# An antibody Fv against a DUF1413 domain

A lone tryptophan, set among lysines and an arginine, marks the site considered here on a DUF1413 domain-containing protein from Bacillota. The site spans helices and loops, and the binder is an antibody Fv. All structures and outcomes below are computed predictions, plausible but untested by experiment.

Target: MIITSETSLSDLFEIAIKATKDLSPNEEFIVKDLFRGFEWNRIPKGNRTKLGSQFFTYVNSNKCENIIALGKTAQNQQRYKSTI

Starting design: VH: QITLKESGPTLVKPTQTLTLTCSFSGFSLSTDDVAVGWIRQPPGKALEWLALIYGDDSKDHTTSLKTRLTISKDTSKNQVVLTMTNMDPVDTATYYCARIETSDGFPRLYFDIWGQGTTVTVSS VL: ELVLTQPPSVSAAPGQKVTISCSGSSSNLGNLLLSWYQQLPGTAPKLLIYDNNKRPSGIPDRFSGSKSGTSATLGITGLQTGDEADYYCGTFDFTSDDQVFGGGTELTVL

Co-folded model of the target and the binder:
Amino acid sequence: MIITSETSLSDLFEIAIKATKDLSPNEEFIVKDLFRGFEWNRIPKGNRTKLGSQFFTYVNSNKCENIIALGKTAQNQQRYKSTI
Amino acid sequence: QITLKESGPTLVKPTQTLTLTCSFSGFSLSTDDVAVGWIRQPPGKALEWLALIYGDDSKDHTTSLKTRLTISKDTSKNQVVLTMTNMDPVDTATYYCARIETSDGFPRLYFDIWGQGTTVTVSS
Amino acid sequence: ELVLTQPPSVSAAPGQKVTISCSGSSSNLGNLLLSWYQQLPGTAPKLLIYDNNKRPSGIPDRFSGSKSGTSATLGITGLQTGDEADYYCGTFDFTSDDQVFGGGTELTVL
């Protein structure tokens, strides 16, 4: 799927979840890292913010067993770690 | 110190268009990862979110009022403007502007700093 | 569409503990992040709690938040007359793309 400024939040969330399947054990990341740099730059700020919030609630849900939330970066971005 | 202040008319007639300005200081929509939005509160009633604007000019509007609302910004003046068409007496409320901190992948959507509010009465 | 329901009012004596509930109208609330706002008489709302249970700087620890299932709770211990206010829960509903507030709860300190 080609990401554009019109790509829906639900599609962005599915892309992010799919990308987490390629993580190695103990690999740390922020949501931005789940996208190629040029893909991330196409996403409007509103959807980057909403995606971040939706991903955080997914990670803290009982449906997500392989990712934990960590503290924030110096740029105030939420960090995560793959546990599997 | 971060502040927001609402300004605009206090009395509007039915069918007229309301224009409200949020003037803020202590942050910038162009250089900081923030968004500014509008919430209203009818007398004695609950808070109702209206709209939100981000630094890159992306916008969100409450679904029920989307066709009546326009939100815009002037980053050089540190201002956000809300326009609401076809005003009705039920739109009588105190209107607040407020800030959300944003960042790439920031997980939180809550209003951390609020203006004092401005009361708008819609009456003939 | 998500509706957040709060009791219209609660009351307690100074020094006591009070809780204010916020419950959702749909199954979508279970994974959402709740915030709480205090609105003192004649003033703008002020953020008390974010991310279900976290306090901004300057909010005393006698204010607490929790969430279980489709319900969230604001707790206030050591109740003071200055705590008389309206309290609102809030969240973002990813299904409707709306910021949603509860109906508000009036706290009276007797």

Numbering is sequential along each chain. Binder residues carry VH or VL; unmarked residues belong to the target. Each round mutates the current lead, initially the starting design.

## Round 1: VH F106Y and VL K54E

VH Phe106 lies against Lys72 and Asn76, while VL Lys54 has no steady partner. The pair is predicted to be binding-neutral and is not kept. VH Tyr106 meets Lys72, Gln77 and Gln78, suggesting that either ring suits this loop.

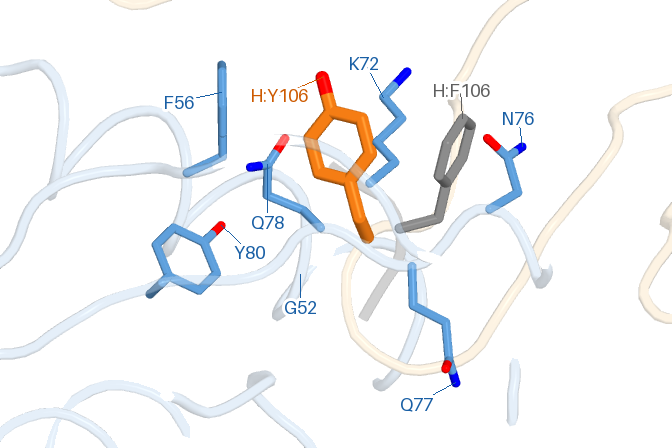
VH F106Y near Lys72, Asn76 and Gln78, with the old side chain gray, the new orange and target residues blue. These views use one predicted model apiece and draw its polar contacts as dashes; the text goes by what most predictions agree on, which may be fewer bonds.

## Round 2: VH D33W/Y54Q/D104R

VH Asp33 pairs with Lys45, and VH Tyr54 covers Lys45 and Gly46. VH Asp104 hydrogen-bonds to Trp40 and forms salt bridges with Lys45 and Arg48. Predicted engagement wanes sharply, and the lead stands. No reliable pose emerges; removing two acids and adding an arginine probably clashes with this basic patch.

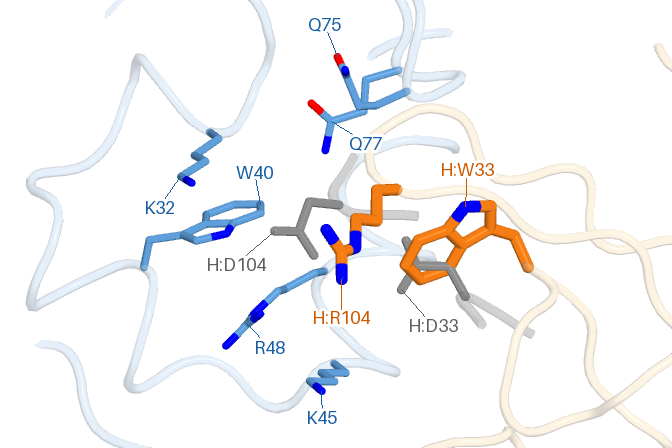
VH D33W/D104R near Trp40, Lys45 and Arg48.

## Round 3: VH S58E and VL F94D

VH Ser58 hydrogen-bonds to the Gly46 backbone, and VL Phe94 rests on Lys50, Ser53 and Gln54. So mutated, the Fv is expected to bind far less readily and is set aside. Its placement is uncertain, so contacts cannot explain the loss.

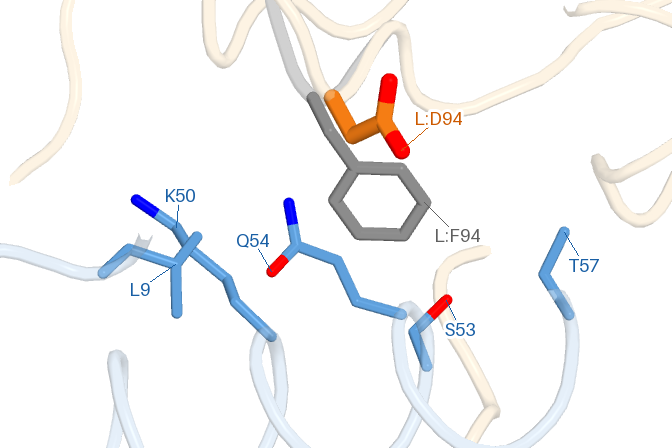
VL F94D near Lys50, Ser53 and Gln54.

## Round 4: VH Y54D/S58R/D104T

VH Tyr54 and VH Ser58 both meet Gly46, while VH Asp104 holds Trp40, Lys45 and Arg48. Applied to the current lead, the trio strongly disfavors predicted binding and is dropped. The model settles on no clear complex. Threonine cannot replace a carboxylate's salt bridges, which may contribute.

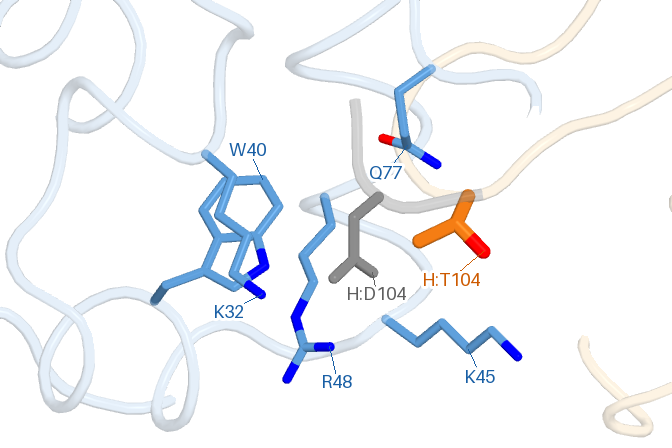
VH D104T near Trp40, Lys45 and Arg48.

## Round 5: VH Y54D/F106S/P107N

VH Tyr54 covers Lys45, VH Phe106 touches Lys72, and VH Pro107 nestles among Ser53, Phe56 and Gln78. Modelled engagement wanes, leaving the lead unchanged. VH Asp54 has no steady contact, VH Ser106 shifts to Phe56, and VH Asn107 keeps only a backbone hydrogen bond to Ser53. Lost ring packing is a likely cause, though VH Asp104 also loses bonds to Trp40 and Lys45.

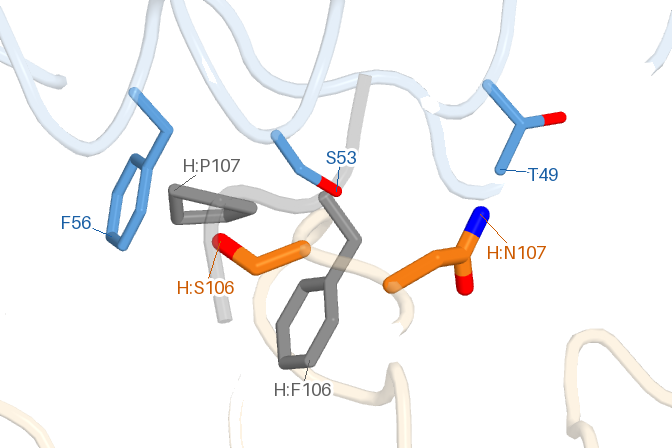
VH F106S/P107N near Ser53 and Phe56, with the old binder laid onto the new pose.

## Round 6: VH D33L/Y54S

Both original residues contact Lys45, the aspartate through a salt bridge. The mutant is predicted to bind far less readily and is discarded. It yields no dependable pose, plausibly because the lysine loses both a countercharge and aromatic cover.

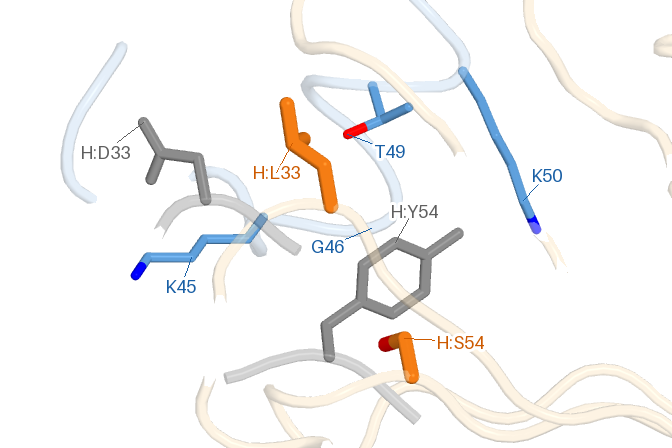
VH D33L/Y54S near Lys45 and Gly46.

## Round 7: VH S58G and VL L33K

VH Ser58 bonds to Gly46, and VL Leu33 leans on Phe56 and Thr57. In the model these mutations disfavor binding, so neither is kept. The Gly46 bond disappears, VH Tyr54 leaves Lys45, and VL Lys33 touches only Phe56. A charged residue may suit that nonpolar spot less well than leucine.

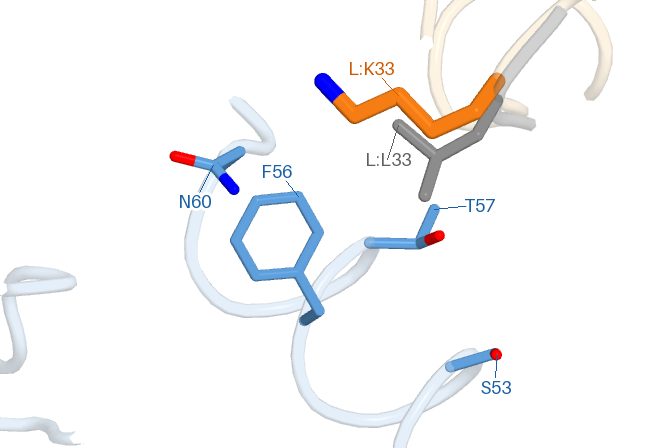
VL L33K near Phe56 and Thr57.

## Round 8: VL F92D/F94N

Both rings press on Lys50, and VL Phe94 also reaches Ser53 and Gln54. Computed engagement persists about unchanged, and the lead stays. VL Asp92 hydrogen-bonds to Ser53 and VL Asn94 to Thr57, apparently offsetting the lost packing. The ring at VL 94 thus seems dispensable in this setting.

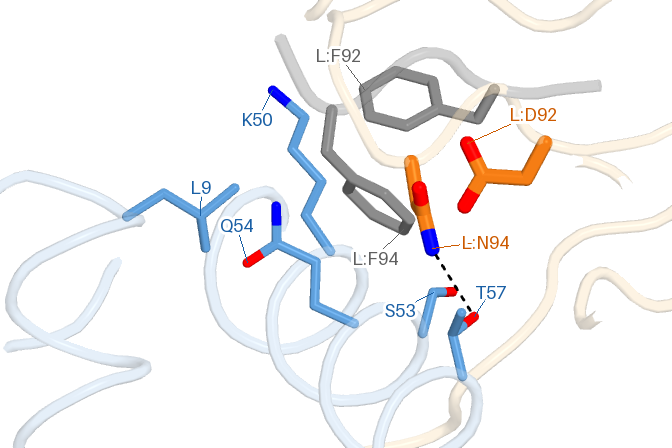
VL F92D/F94N near Lys50, Ser53 and Thr57.

## Round 9: VH D56P/D104S/L109R

VH Asp56 bonds to the Lys45 backbone, VH Asp104 holds Trp40 and Arg48, and VH Leu109 covers Thr49, Lys50 and Ser53. This Fv is expected to bind much less readily and is dropped. No trustworthy pose results. Once more, two acids go and an arginine arrives, probably a poor match for a positive surface.

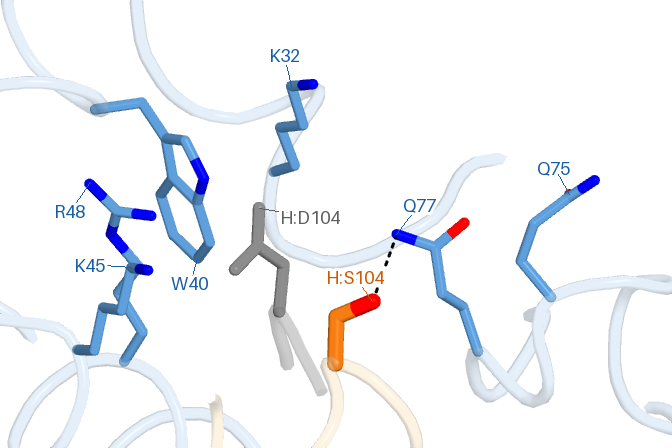
VH D104S near Trp40, Lys45 and Arg48.

## Round 10: VH Y54D and VL D97Y

VH Tyr54 lies over Lys45 and Gly46, while VL Asp97 pairs with Lys50. Applied to the current lead, the pair heavily disfavors modelled binding and is not retained. The pose is unresolved, but losing a partner at each lysine could be responsible.

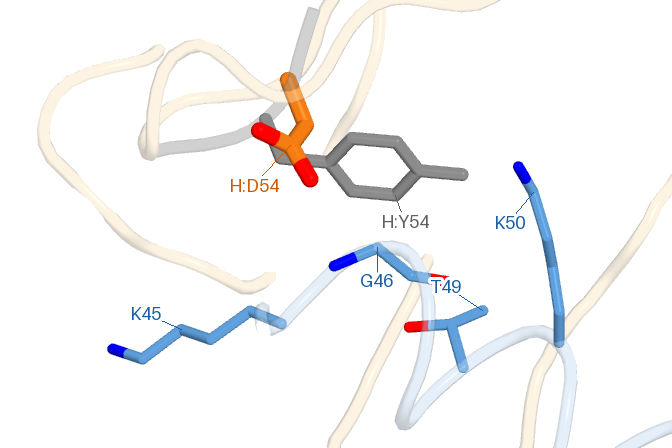
VH Y54D near Lys45, Gly46 and Lys50.

## Round 11: VH G105M/F106Y/F111Y

VH Gly105 only grazes Arg48, Gly52 and Gln78; VH Phe106 meets Lys72 and Asn76; VH Phe111 has no steady contact. Predicted engagement intensifies, and this variant becomes the current lead. VH Met105 fits against Ile30 and Gln77 and forms a backbone-to-backbone hydrogen bond with Gln78. VH Tyr106 and VH Arg108 also reach Gln78. Filling the space beside the glycine plausibly helps, although no variant isolates it.

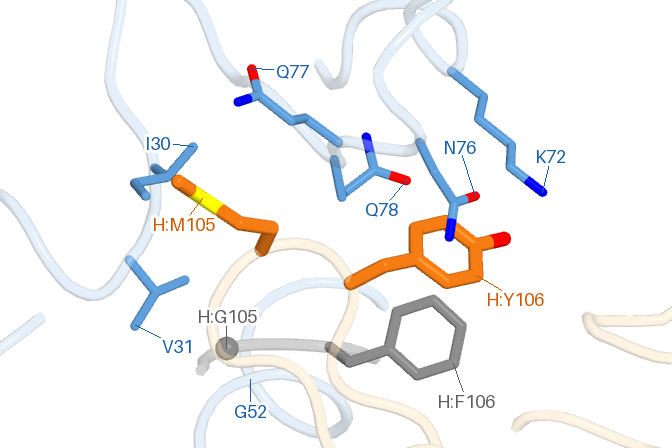
VH G105M/F106Y near Ile30, Lys72, Gln77 and Gln78.

## Round 12: VH G55D and VL L32F

VH Gly55 has no steady partner, and VL Leu32 just brushes Thr57. The Fv is now expected to bind more readily, and both mutations carry forward. VH Asp55 forms a salt bridge with Lys45 and VH Asp104 gains one with Lys32, while VL Phe32 remains peripheral. Added charge pairing is the likelier explanation.

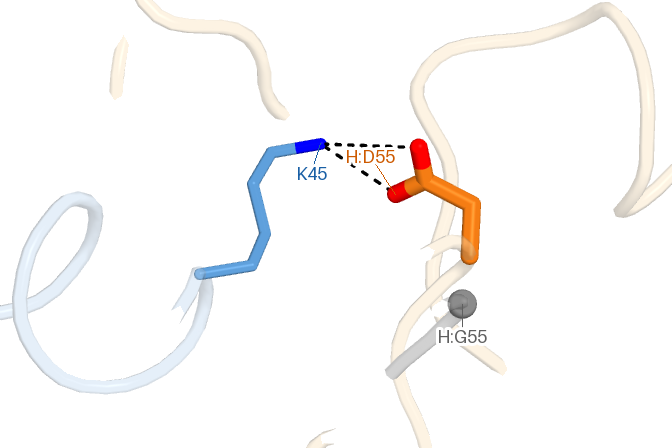
VH G55D beside Lys45.

## Round 13: VH D60E/M105D and VL T95I

VH Asp60 pairs with Lys50, VH Met105 contacts Ile30, Gln77 and Gln78, and VL Thr95 makes no lasting contact. The set strongly favors predicted binding and becomes the current lead. VH Glu60 keeps the salt bridge. VH Asp105 gives up Ile30 but hydrogen-bonds to Gln77 and retains the Gln78 backbone bond. VL Asn31 now bonds to Gln54 and VL Phe32 settles on Leu9 and Lys50, while polar links to Gly46, Thr49 and Lys32 lapse. The gain may reflect a broad reseating of the interface.

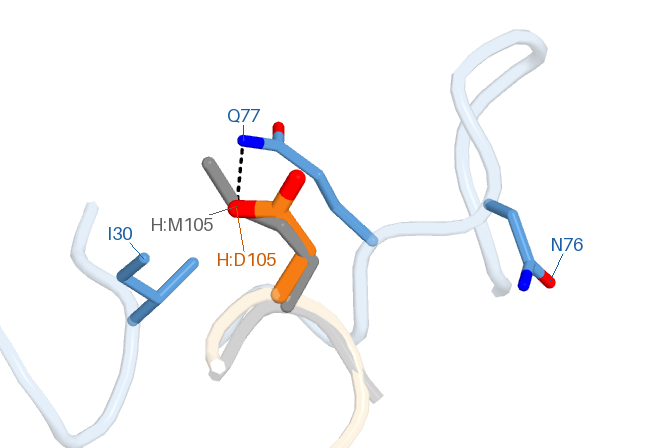
VH M105D near Ile30, Asn76 and Gln77.

## Round 14: VH R108P/L109F

VH Arg108 lies on Phe56 and hydrogen-bonds to Gln78, while VH Leu109 rests on Lys50. Computed engagement wanes steeply, and the lead stands. Both replacements scarcely reach the target, and VH Asp105 loses its Gln78 backbone bond. A rigid proline beside a bulky ring may distort CDR-H3.

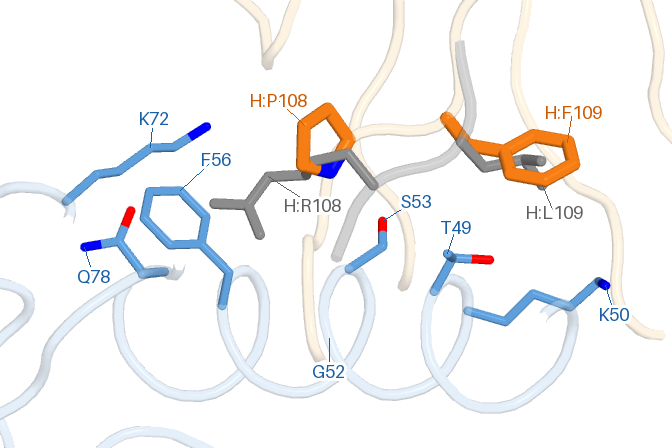
VH R108P/L109F near Lys50, Phe56 and Gln78.

## Round 15: VH D55G/R108Y and VL F32G

VH Asp55 pairs with Lys45, VH Arg108 spans Phe56 and Gln78, and VL Phe32 covers Leu9, Lys50 and Gln54. The mutant is predicted to bind far less readily and is discarded. VH Tyr108 bonds to Lys72 and the VL Gly32 backbone to Thr57, while VH Gly55 holds nothing. These bonds apparently cannot repay the lost contacts, which again include the Gln78 backbone bond.

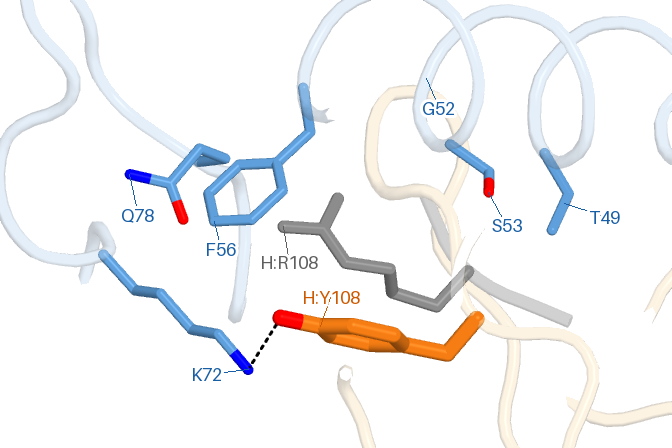
VH R108Y near Phe56, Lys72 and Gln78.

## Round 16: VH E60R/P107E

VH Glu60 pairs with Lys50, and VH Pro107 sits on Gly52. Applied to the current lead, the pair strongly disfavors modelled binding and is dropped. VH Arg60 merely skims Asn47 and Lys50, VH Glu107 bonds to Thr49, and VH Asp104 leaves Trp40. Charge reversal and a displaced loop probably both contribute.

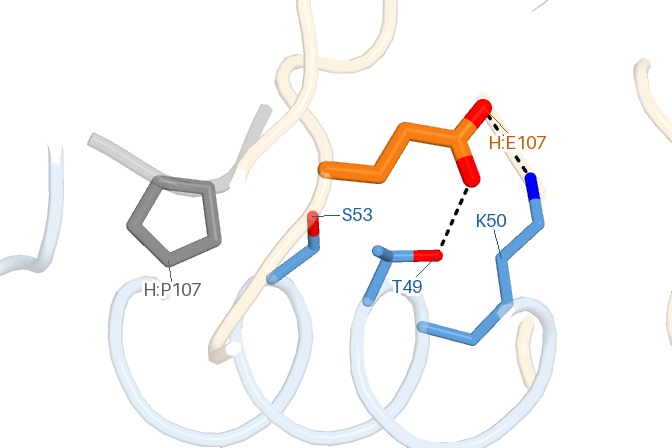
VH P107E near Thr49, Lys50 and Ser53, with the old binder laid onto the new pose.

## The resulting design and what the target wants

The best design comes from round 13 and is predicted to bind far better than the start. It carries VH G55D/D60E/G105D/F106Y/F111Y and VL L32F/T95I.

Final design: VH: QITLKESGPTLVKPTQTLTLTCSFSGFSLSTDDVAVGWIRQPPGKALEWLALIYDDDSKEHTTSLKTRLTISKDTSKNQVVLTMTNMDPVDTATYYCARIETSDDYPRLYYDIWGQGTTVTVSS VL: ELVLTQPPSVSAAPGQKVTISCSGSSSNLGNFLLSWYQQLPGTAPKLLIYDNNKRPSGIPDRFSGSKSGTSATLGITGLQTGDEADYYCGTFDFISDDQVFGGGTELTVL

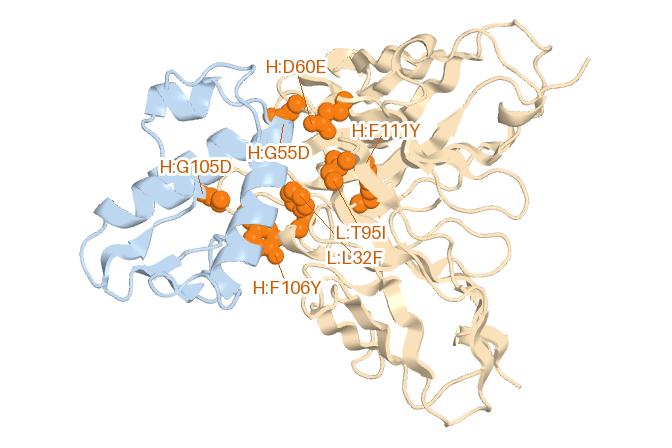
The whole final complex, with the target pale blue, the binder pale orange and side chains that differ from the start as orange spheres.

The predictions favor acids placed against the target's basic residues: VH 33, 55 and 56 around Lys45, VH 60 at Lys50, and VH 104 at Trp40 and Arg48. They also favor nonpolar packing alongside, from tyrosine at VH 54, leucine at VH 109 and VL 33, and phenylalanine at VL 32.

In CDR-H3, the preferred pattern is aspartate at VH 105, bonded to Gln77 and the Gln78 backbone, then an aromatic ring against Lys72, proline over Gly52, and arginine spanning Phe56 and Gln78. VL 92 and 94 appear more permissive, tolerating one polar pair.

Because mutations came in groups, these preferences are inferences. The predictions argue against removing or reversing the paired acids, stripping the ring from VH 54, replacing the VH 107–109 stretch, or adding acids indiscriminately just because the site is positive.